Target phosphatase from a Deltaproteobacteria bacterium: MRVPALVTRRPLEVLCDFDGTIARVDTVDLLLERLADSRWRTLEDAWVRGEIDSRACMAGQVALLRGGWPAIERVLAEVDLDPTFARFVAWCRAAEIVLRVASEGIDRVICHLLARSRIVVDDVWASTLVEEDGGALALRFPAIRRTRCGAPFCKCALFPRRSHRPVRVLIGDGRSDFCAAGYADVVFASSKLAIHCQQHDIPFVPFEDFGAVARVLHQRLPLVTSAFEPASSAS

Starting binder: MKLENKFLQALYQLESAKKDDDPEFAKEILKLLKKVLKEEKDKDNKKEAKKLIKEVKAIIIKGWKKIDEKIEEYVKEFKKK

Here is the predicted structure of the unmutated complex.
């Protein structure tokens, strides 16, 4: 395991993926499986074949969801979050680490699941679920200008461009994180992202949970004291 | 309504805090809103943020009032025995 050297006492900013990283499942896929007209698979196949892009696919799939937010909420009750994440958020707050969740999923879904565990993060960047007349659902995609990679949409744009002041930490598991991994100072990667980083010689730290992430970051933050640990036993 | 993305987490999570009368969660939402308000420059967004802050503060007060009432009920029941 290789941990890139952290330079000095600069602030840390964490960009963390949601589906497959904080949540144990892909929440959009789950909603489509449970609530969408089966035509959503036709759109998926068209996307895989390159006939439509990912945003067009997702917009079309979301329009096929039935039952509105109440049905979505019922399905989301089945979703588990990594049990170490709430404590990680509290640790980041105590350490003055900015923690942003960035996802190609749905902001209301993410915020609902975080609220269930009483988690408040510094920012949630994702597509916005819109209810239209007649109860149909649609998406409003976030606008991104001036990505680092030149693509019209990429998480790499969320990292501070001109500043060397924040140490940029990426935590993720999947394809949506591939580009951002090349622009991060520190990468915690699992699953497909770990394979990608290995194949492209991008230094990364594998992780199983957020406790492991916190321990590695703690080693590189000499001002973080034991006072930032979870509450110890009452003695 | 169209608060920008900066306030959407607070707006979505306020529903949960209000439904459950959860003053501790509402306090965390309040901290987020105050931080966002400090950075906000648009006059209309500032007005909406202040409106949300007022609503969150009301939830905090109501939630603690409910907790205090429940404690008084338990004390009364205990003293009857």
């Amino acid at each position: 395991m290789r941990v890139p050297a952290l330079v000095t006492r600069r602030p840390l900013e964490v960009l963390c993926d949601f589906d497959g990283t904080i949540a144990r499942v892909d929440t959009v896929d789950l909603l489509l499986e449970r609530l969408a007209d089966s035509r959503w698979r036709t759109l998926e196949d068209a996307w895989v074949r390159g006939e439509i892009d990912s945003r067009a696919c997702m917009a079309g799939q979301v329009a096929l969801l039935r039952g509105g937010w109440p049905a979505i909420e019922r399905v989301l009750a089945e979703v588990d979050l990594d049990p170490t994440f709430a404590r990680f958020v509290a640790w980041c707050r105590a350490a003055e680490i900015v923690l942003r969740v960035a996802s190609e999923g749905i902001d209301r879904v993410i915020c609902h699941l975080l609220a269930r565990s009483r988690i408040v993060v510094d920012d949630v960047w994702a597509s916005t679920l819109v209810e239209e007349d007649g109860g149909a659902l649609a998406l409003r995609f976030p606008a991104i200008r001036r990505t680092r990679c030149g693509a019209p949409f990429c998480k790499c744009a969320l990292f501070p461009r001109r500043s060397h002041r924040p140490v940029r930490v990426l935590i993720g598991d999947g394809r949506s994180d591939f580009c951002a991994a090349g622009y991060a100072d520190v990468v915690f990667a699992s699953s497909k992202l770990a394979i990608h980083c290995q194949q492209h010689d991008i230094p990364f730290v594998p992780f199983e949970d957020f406790g492991a992430v916190a321990r590695v970051l703690h080693q590189r933050l000499p001002l973080v004291t034991s006072a930032f640990e979870p509450a110890s036993s009452a003695s | 309504m169209k608060l920008e993305n900066k306030f959407l987490q607070a707006l979505y999570q306020l529903e949960s805090a209000k439904k459950d009368d959860d003053p501790e969660f509402a306090k965390e939402i309040l901290k987020l809103l105050k931080k966002v308000l400090k950075e906000e420059k648009d006059k209309d967004n500032k007005k909406e943020a202040k409106k949300l802050i007022k609503e969150v503060k009301a939830i905090i007060i109501k939630g603690w009032k409910k907790i205090d009432e429940k404690i008084e009920e338990y004390v009364k029941e205990f003293k009857k025995k």

All structures and binding changes described here are computational predictions, not measurements.

Following Phe25→Leu and Glu28→Ser in the binder, the complex is predicted to be much less stable. In the parent, Phe25 rests against target Ala115, Arg118 and Val120, while Glu28 pairs with target Arg93 and touches Val120. The smaller side chains may cover this patch poorly, but the variant has no reliable pose to confirm it.

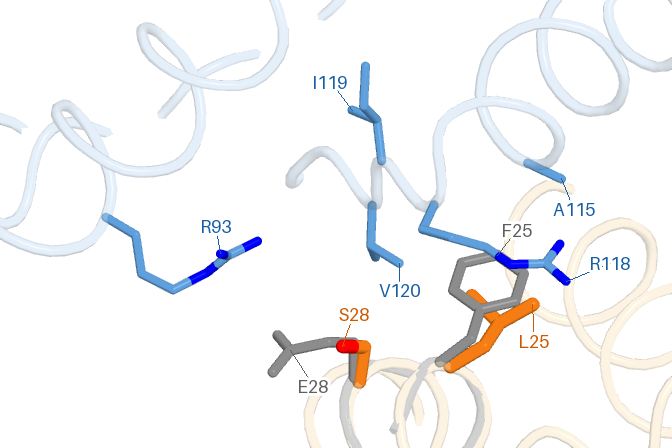
Phe25→Leu and Glu28→Ser overlaid on the parent's pose near target Arg93, Arg118 and Val120, with old side chains gray, new ones orange and target residues blue. These views use one predicted model apiece and draw its polar contacts as dashes; the text goes by what most predictions agree on, which may be fewer bonds.

Applied to the same parent, Glu15→Tyr and Glu28→Leu are predicted to be strongly detrimental to binding. Both remove a negative charge, forfeiting salt bridges to target Arg108 and Arg93 respectively. No dependable complex emerges.

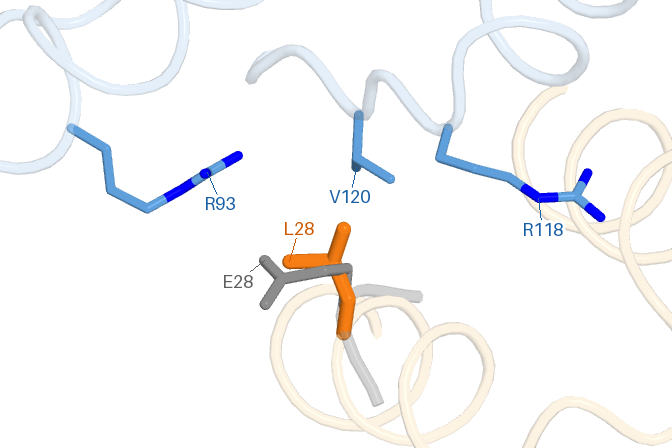
Glu28→Leu overlaid on the parent's pose near target Arg93, Arg118 and Val120.

As a result of Tyr12→Leu, Ser16→Lys, Phe25→Ser and Glu28→Arg, predicted affinity decreases. The binder adopts a different pose in which none of these positions holds a lasting contact. Two aromatic rings are gone, including Tyr12, which hydrogen-bonded to target Asp107, and the new positive charges probably suit target Arg118 and Arg93 poorly.

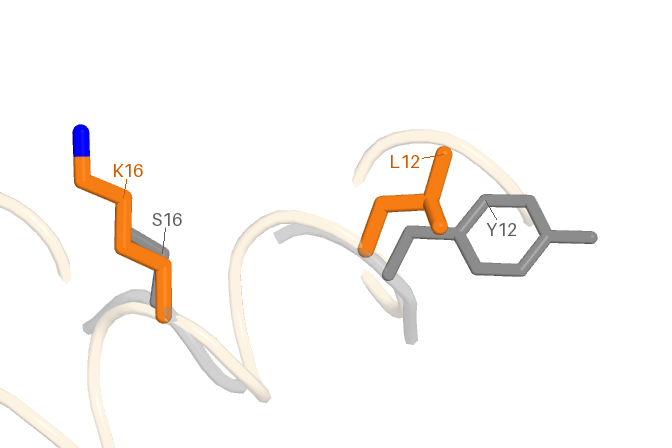
Tyr12→Leu and Ser16→Lys, with the parent overlaid on the new pose and no target residue close enough to draw.

Following Leu8→Lys and Glu28→Leu, the modelled complex is more stable, and this variant becomes the parent. Leu28 gives up the salt bridge to target Arg93 but stays against Val120, a natural partner for a nonpolar side chain. Leu8 only grazed target Asp107, Thr128 and Arg140, and Lys8 lies near the like-charged Arg140, so the contacts do not explain the gain. Because Leu28 is tolerated here, Tyr15 is the likelier cause of the second round's loss.

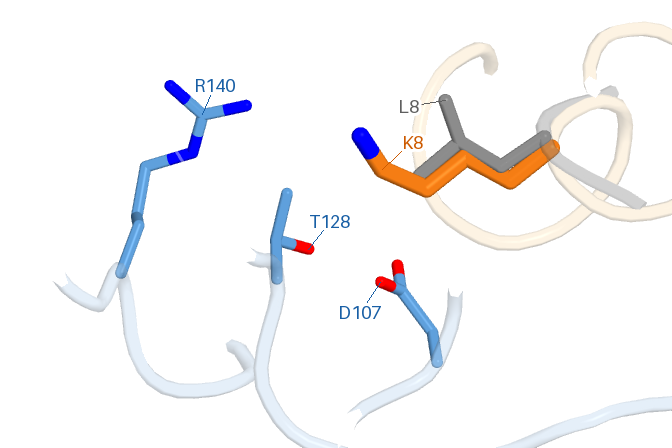
Leu8→Lys beside target Asp107, Thr128 and Arg140.

Applied to the new parent, Gln9→Asn and Ile29→Leu are predicted to harm binding severely. Gln9 hydrogen-bonds to the backbone of target Val121 and lies against Cys111, whereas Ile29 only brushes target Val120. The variant cannot be placed with confidence, leaving the cause unresolved.

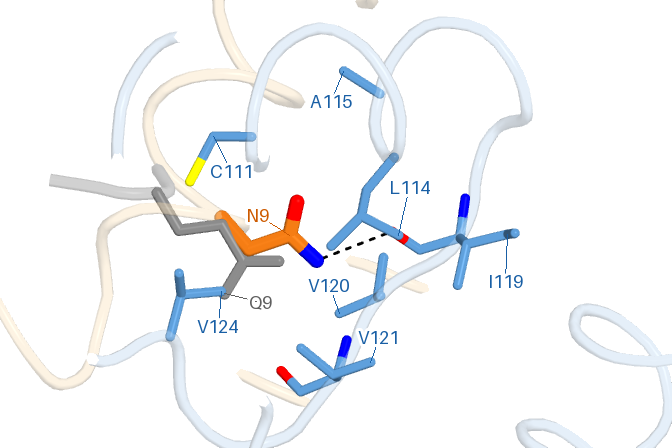
Gln9→Asn near target Cys111, Val120 and Val121.

As a result of Asp22→Glu and Leu28→Ala, computed affinity falls. Ala28 still touches target Val120, but Glu22 does not reproduce the salt bridge to target Arg118, and binder Ser16 loses its hydrogen bond to that arginine. Side-chain length may matter here as well as charge.

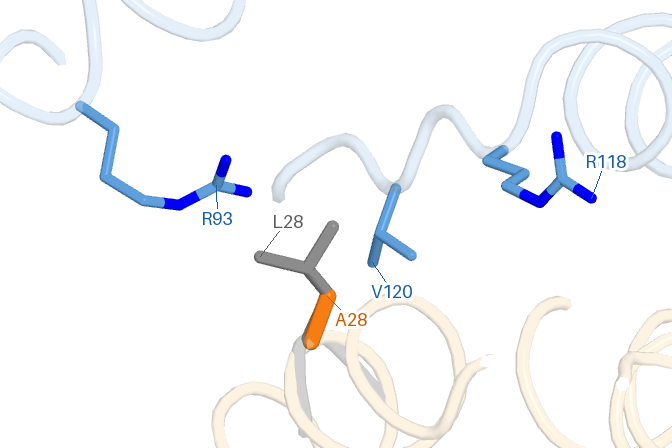
Leu28→Ala near target Arg93, Arg118 and Val120.

Following Gln13→Ser and Leu28→Met, the predicted complex is far less stable. Gln13 hydrogen-bonds to the backbone of target Cys111 and Ile119, while the shorter serine merely skims Ala115. Binder Tyr12 also loses its bond to target Asp107. Met28 keeps the contact with target Val120, making position 13 the more likely cause.

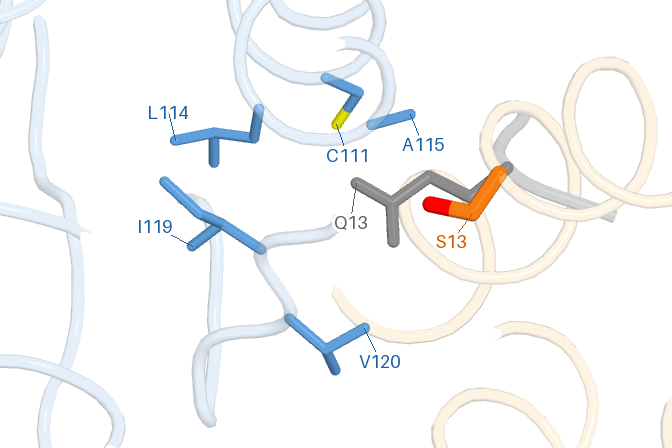
Gln13→Ser near target Cys111, Ala115 and Ile119.

Together, Gln13→Met, Ser16→Asp, Asp20→Asn and Leu28→Gly are predicted to be highly detrimental. No credible pose results. Methionine has glutamine's reach but lacks its hydrogen-bonding amide, Asn20 lacks the charge that paired with target Arg118, and Gly28 offers target Val120 no side chain.

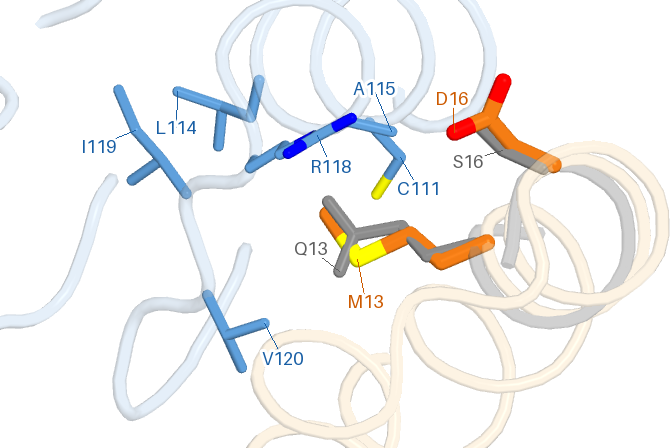
Gln13→Met and Ser16→Asp near target Cys111, Arg118 and Ile119.

As a result of Gln13→Lys, Ser16→Phe, Asp20→His and Lys43→Ala, predicted affinity drops sharply. The complex is too uncertain to interpret. The mutations remove the Gln13 amide and two partners of target Arg118, which probably matter more than binder Lys43, a residue with no persistent target contact.

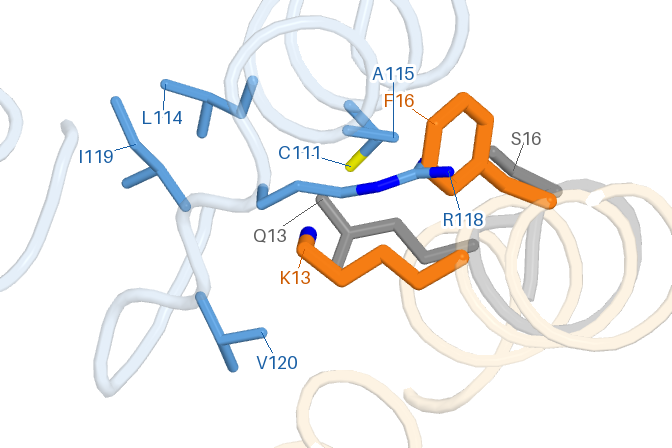
Gln13→Lys and Ser16→Phe overlaid on the parent's pose near target Cys111, Arg118 and Ile119.

Following Gln9→Leu, Gln13→Tyr, Ile29→Leu and Leu32→Tyr, the modelled complex is less stable. Leu9 lies against target Asp123 and Val124, and Tyr13 against Cys111 and Val120, but both glutamines' bonds to the target backbone disappear. Positions 29 and 32 keep their partners. Salt bridges gained by binder Glu15 and Lys19, to target Arg108 and Glu73, apparently do not compensate.

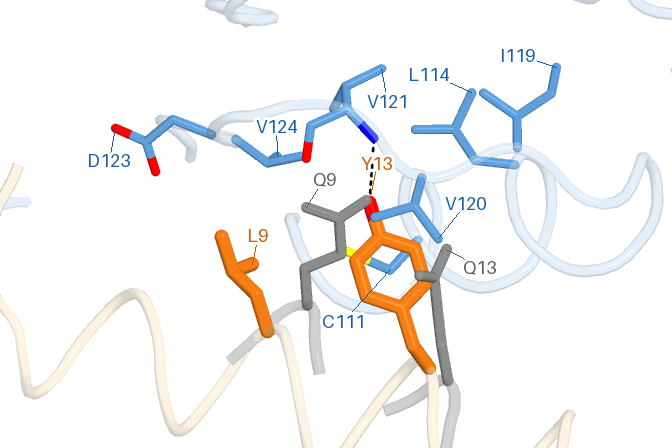
Gln13→Tyr and Gln9→Leu near target Cys111, Val120, Asp123 and Val124.

Applied to the parent, Glu4→His, Asp20→Ser, Phe25→Lys and Leu32→Phe are predicted to be very damaging to binding. The variant has no well-defined pose. It removes the acids that paired with target Arg140 and Arg118, and replaces the Phe25 ring with a positive charge that Arg118 may repel.

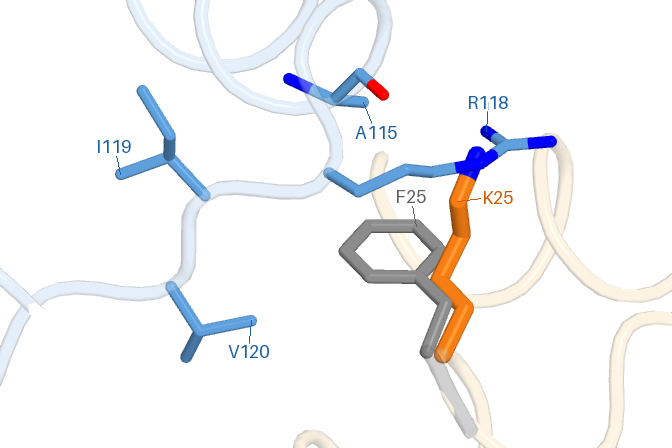
Phe25→Lys overlaid on the parent's pose near target Ala115, Arg118 and Val120.

As a result of Lys2→Ser and Phe7→Leu, predicted affinity increases, and both mutations are carried forward. Neither original residue contacts the target consistently, and of the replacements only Ser2 brushes target Asp123. The effect may be indirect: binder Asn5 gains a hydrogen bond to target Asp123 and Lys6 one to the backbone of Asp122, although binder Lys35 loses its salt bridge to Asp122.

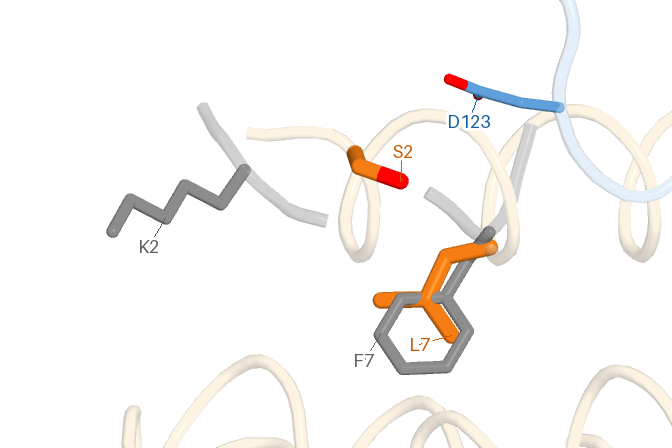
Lys2→Ser and Phe7→Leu with target Asp123, the parent overlaid on the new pose.

Following Gln9→Thr, Glu15→Pro, Asp22→Glu and Leu28→Ile, the complex is predicted to be much less stable. No trustworthy pose is found. Proline removes the charge that paired with target Arg108 and may distort the binder's first helix, while threonine may be too short to reach the backbone of target Val121.

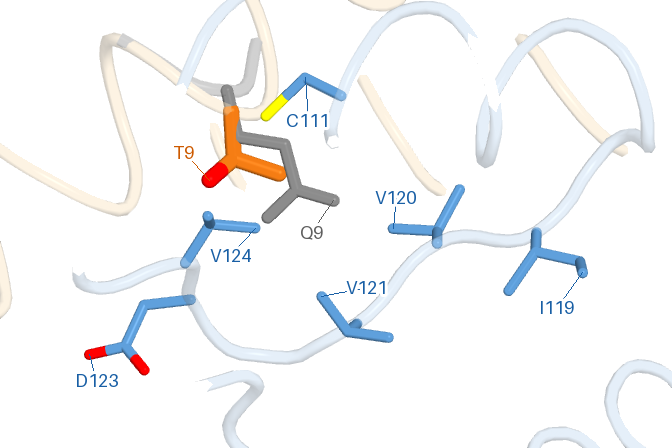
Gln9→Thr near target Cys111, Val121 and Val124.

Applied to this parent, Met1→Glu, Lys6→Ile, Gln9→Asn and Asp20→Glu are predicted to be roughly neutral for binding, and are not retained. Asn9 hydrogen-bonds to the backbone of target Val124 instead of Val121, and Glu20 preserves the salt bridge to target Arg118. Binder Ser16 gains a bond to target His112, while Lys6, Tyr12 and Gln13 each lose one. Unlike in the fifth round, asparagine at position 9 is tolerated, so its effect seems to depend on context.

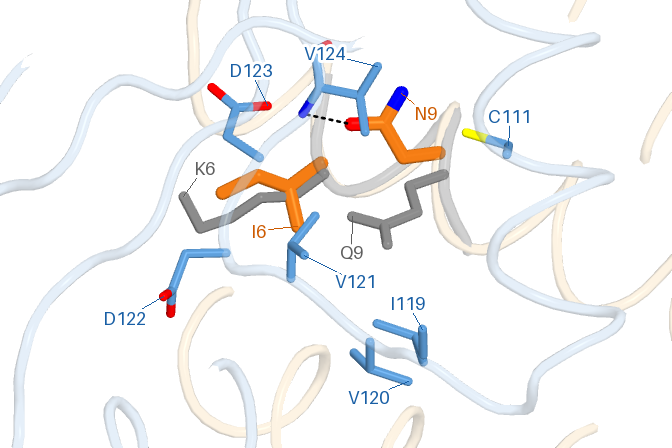
Gln9→Asn and Lys6→Ile near target Cys111, Val121, Asp123 and Val124.

As a result of Asp22→Glu, Phe25→Trp, Ile29→Trp and Lys31→Tyr, computed affinity decreases steeply. Two tryptophans may overcrowd the area around target Val120, and Glu22 again alters a partner of target Arg118. Without a reliable pose, neither explanation can be checked.

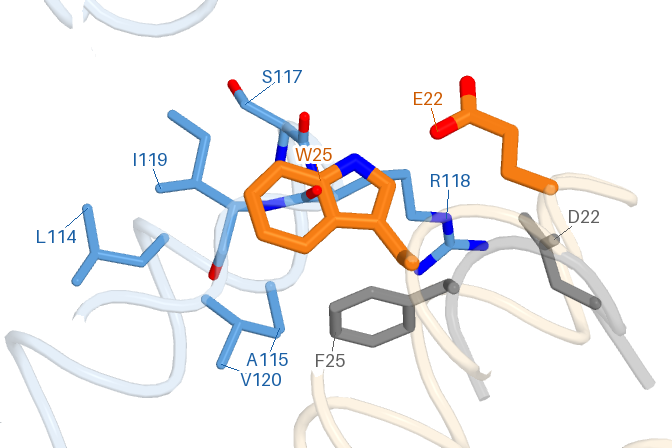
Phe25→Trp and Asp22→Glu overlaid on the parent's pose near target Ala115, Arg118 and Val120.

Following Lys8→His and Tyr12→Glu, the modelled complex is far less stable. In the current parent, Lys8 forms a salt bridge with target Asp107 and a hydrogen bond to Thr128, while Tyr12 bonds to Asp107 and lies against Arg108 and Cys111. The variant cannot be positioned reliably, plausibly because it trades both partners of Asp107 for a mostly neutral histidine and a repelling acid.

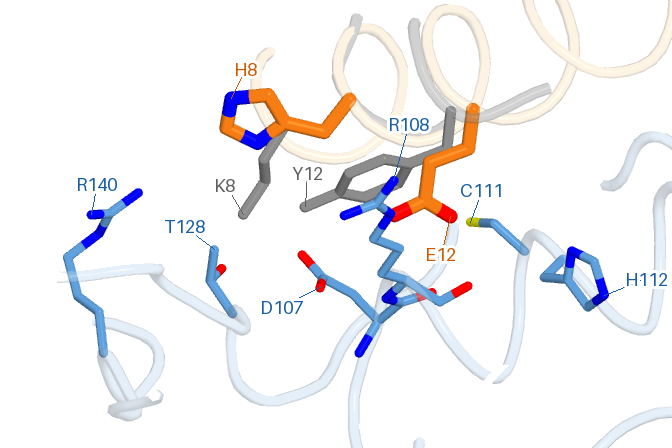
Tyr12→Glu and Lys8→His overlaid on the parent's pose near target Asp107, Arg108 and Thr128.

Applied together, Ile29→Leu, Leu32→Phe, Ile67→Phe and Ile71→Asp are predicted to benefit binding, and the variant becomes the parent. The larger Phe32 extends its position's contact from target Val120 to Asp122. Binder Lys35 regains its salt bridge to Asp122 and Leu28 settles against target Arg118, while Asn5, Lys6 and Asp20 lose polar contacts. Leu29 only grazes the target and positions 67 and 71 make no stable contact, so Phe32 is a plausible contributor, though it is not isolated.

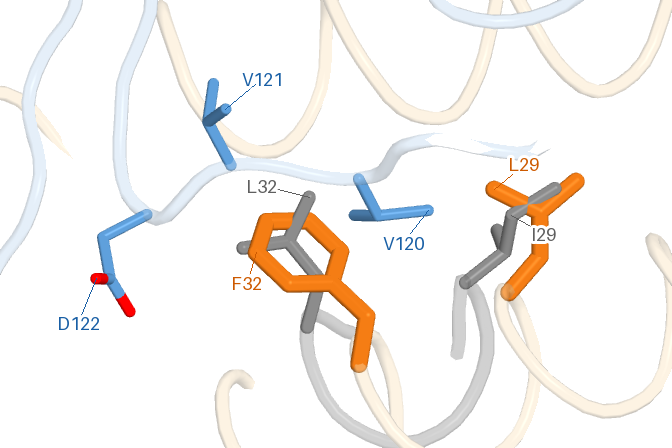
Leu32→Phe and Ile29→Leu near target Val120, Val121 and Asp122.

As a result of Asn5→Val and Ser16→Tyr, predicted affinity decreases. Val5, like Asn5, only skims the target. Tyr16 makes fuller contact than serine with target His112 and Ala115, but binder Glu15 loses its salt bridge to target Arg108 and Leu28 leaves Arg118. Although binder Asp20 pairs with Arg118 again, the bulky ring may shift the helix unfavorably.

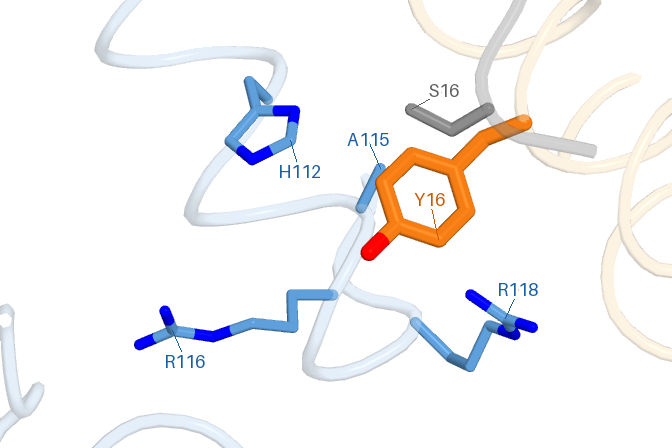
Ser16→Tyr near target His112, Ala115 and Arg118.

The best design carries Lys2→Ser, Phe7→Leu, Leu8→Lys, Glu28→Leu, Ile29→Leu, Leu32→Phe, Ile67→Phe and Ile71→Asp. It has a confidently modelled interface and is predicted to bind far better than the starting binder.

Final binder: MSLENKLKQALYQLESAKKDDDPEFAKLLLKFLKKVLKEEKDKDNKKEAKKLIKEVKAIIIKGWKKFDEKDEEYVKEFKKK

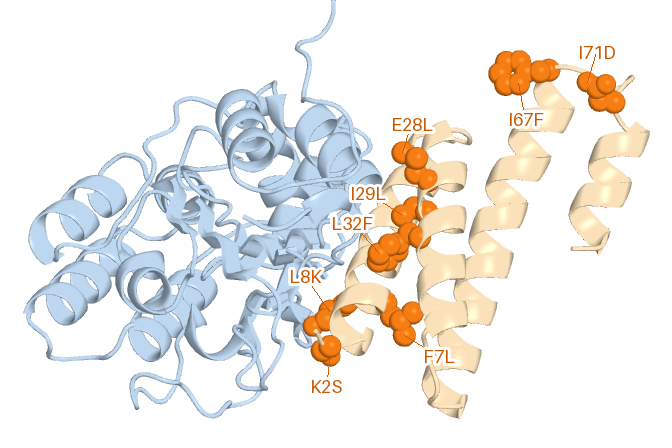
The final complex, with the target pale blue, the binder pale orange and side chains that differ from the start as orange spheres.

For this target, the predictions favor a first binder helix with Lys8 and Tyr12 engaging target Asp107, and with amide side chains at positions 9 and 13 bonding to the target backbone. Glutamine is preferred at 13, while asparagine can serve at 9 in some settings. On the second helix, they favor nonpolar Phe25, Leu28 and Phe32 over the patch around target Ala115, Arg118 and Val120. Complementary charges border this core: binder Glu15, Lys19, Asp22 and Lys35 pair with target Arg108, Glu73, Arg118 and Asp122 respectively.

The predictions disfavor replacing Tyr12, Gln13, Glu15 or Phe25, lengthening Asp22, and placing large side chains at position 16. Because every round combines mutations, these preferences are inferred from patterns across variants.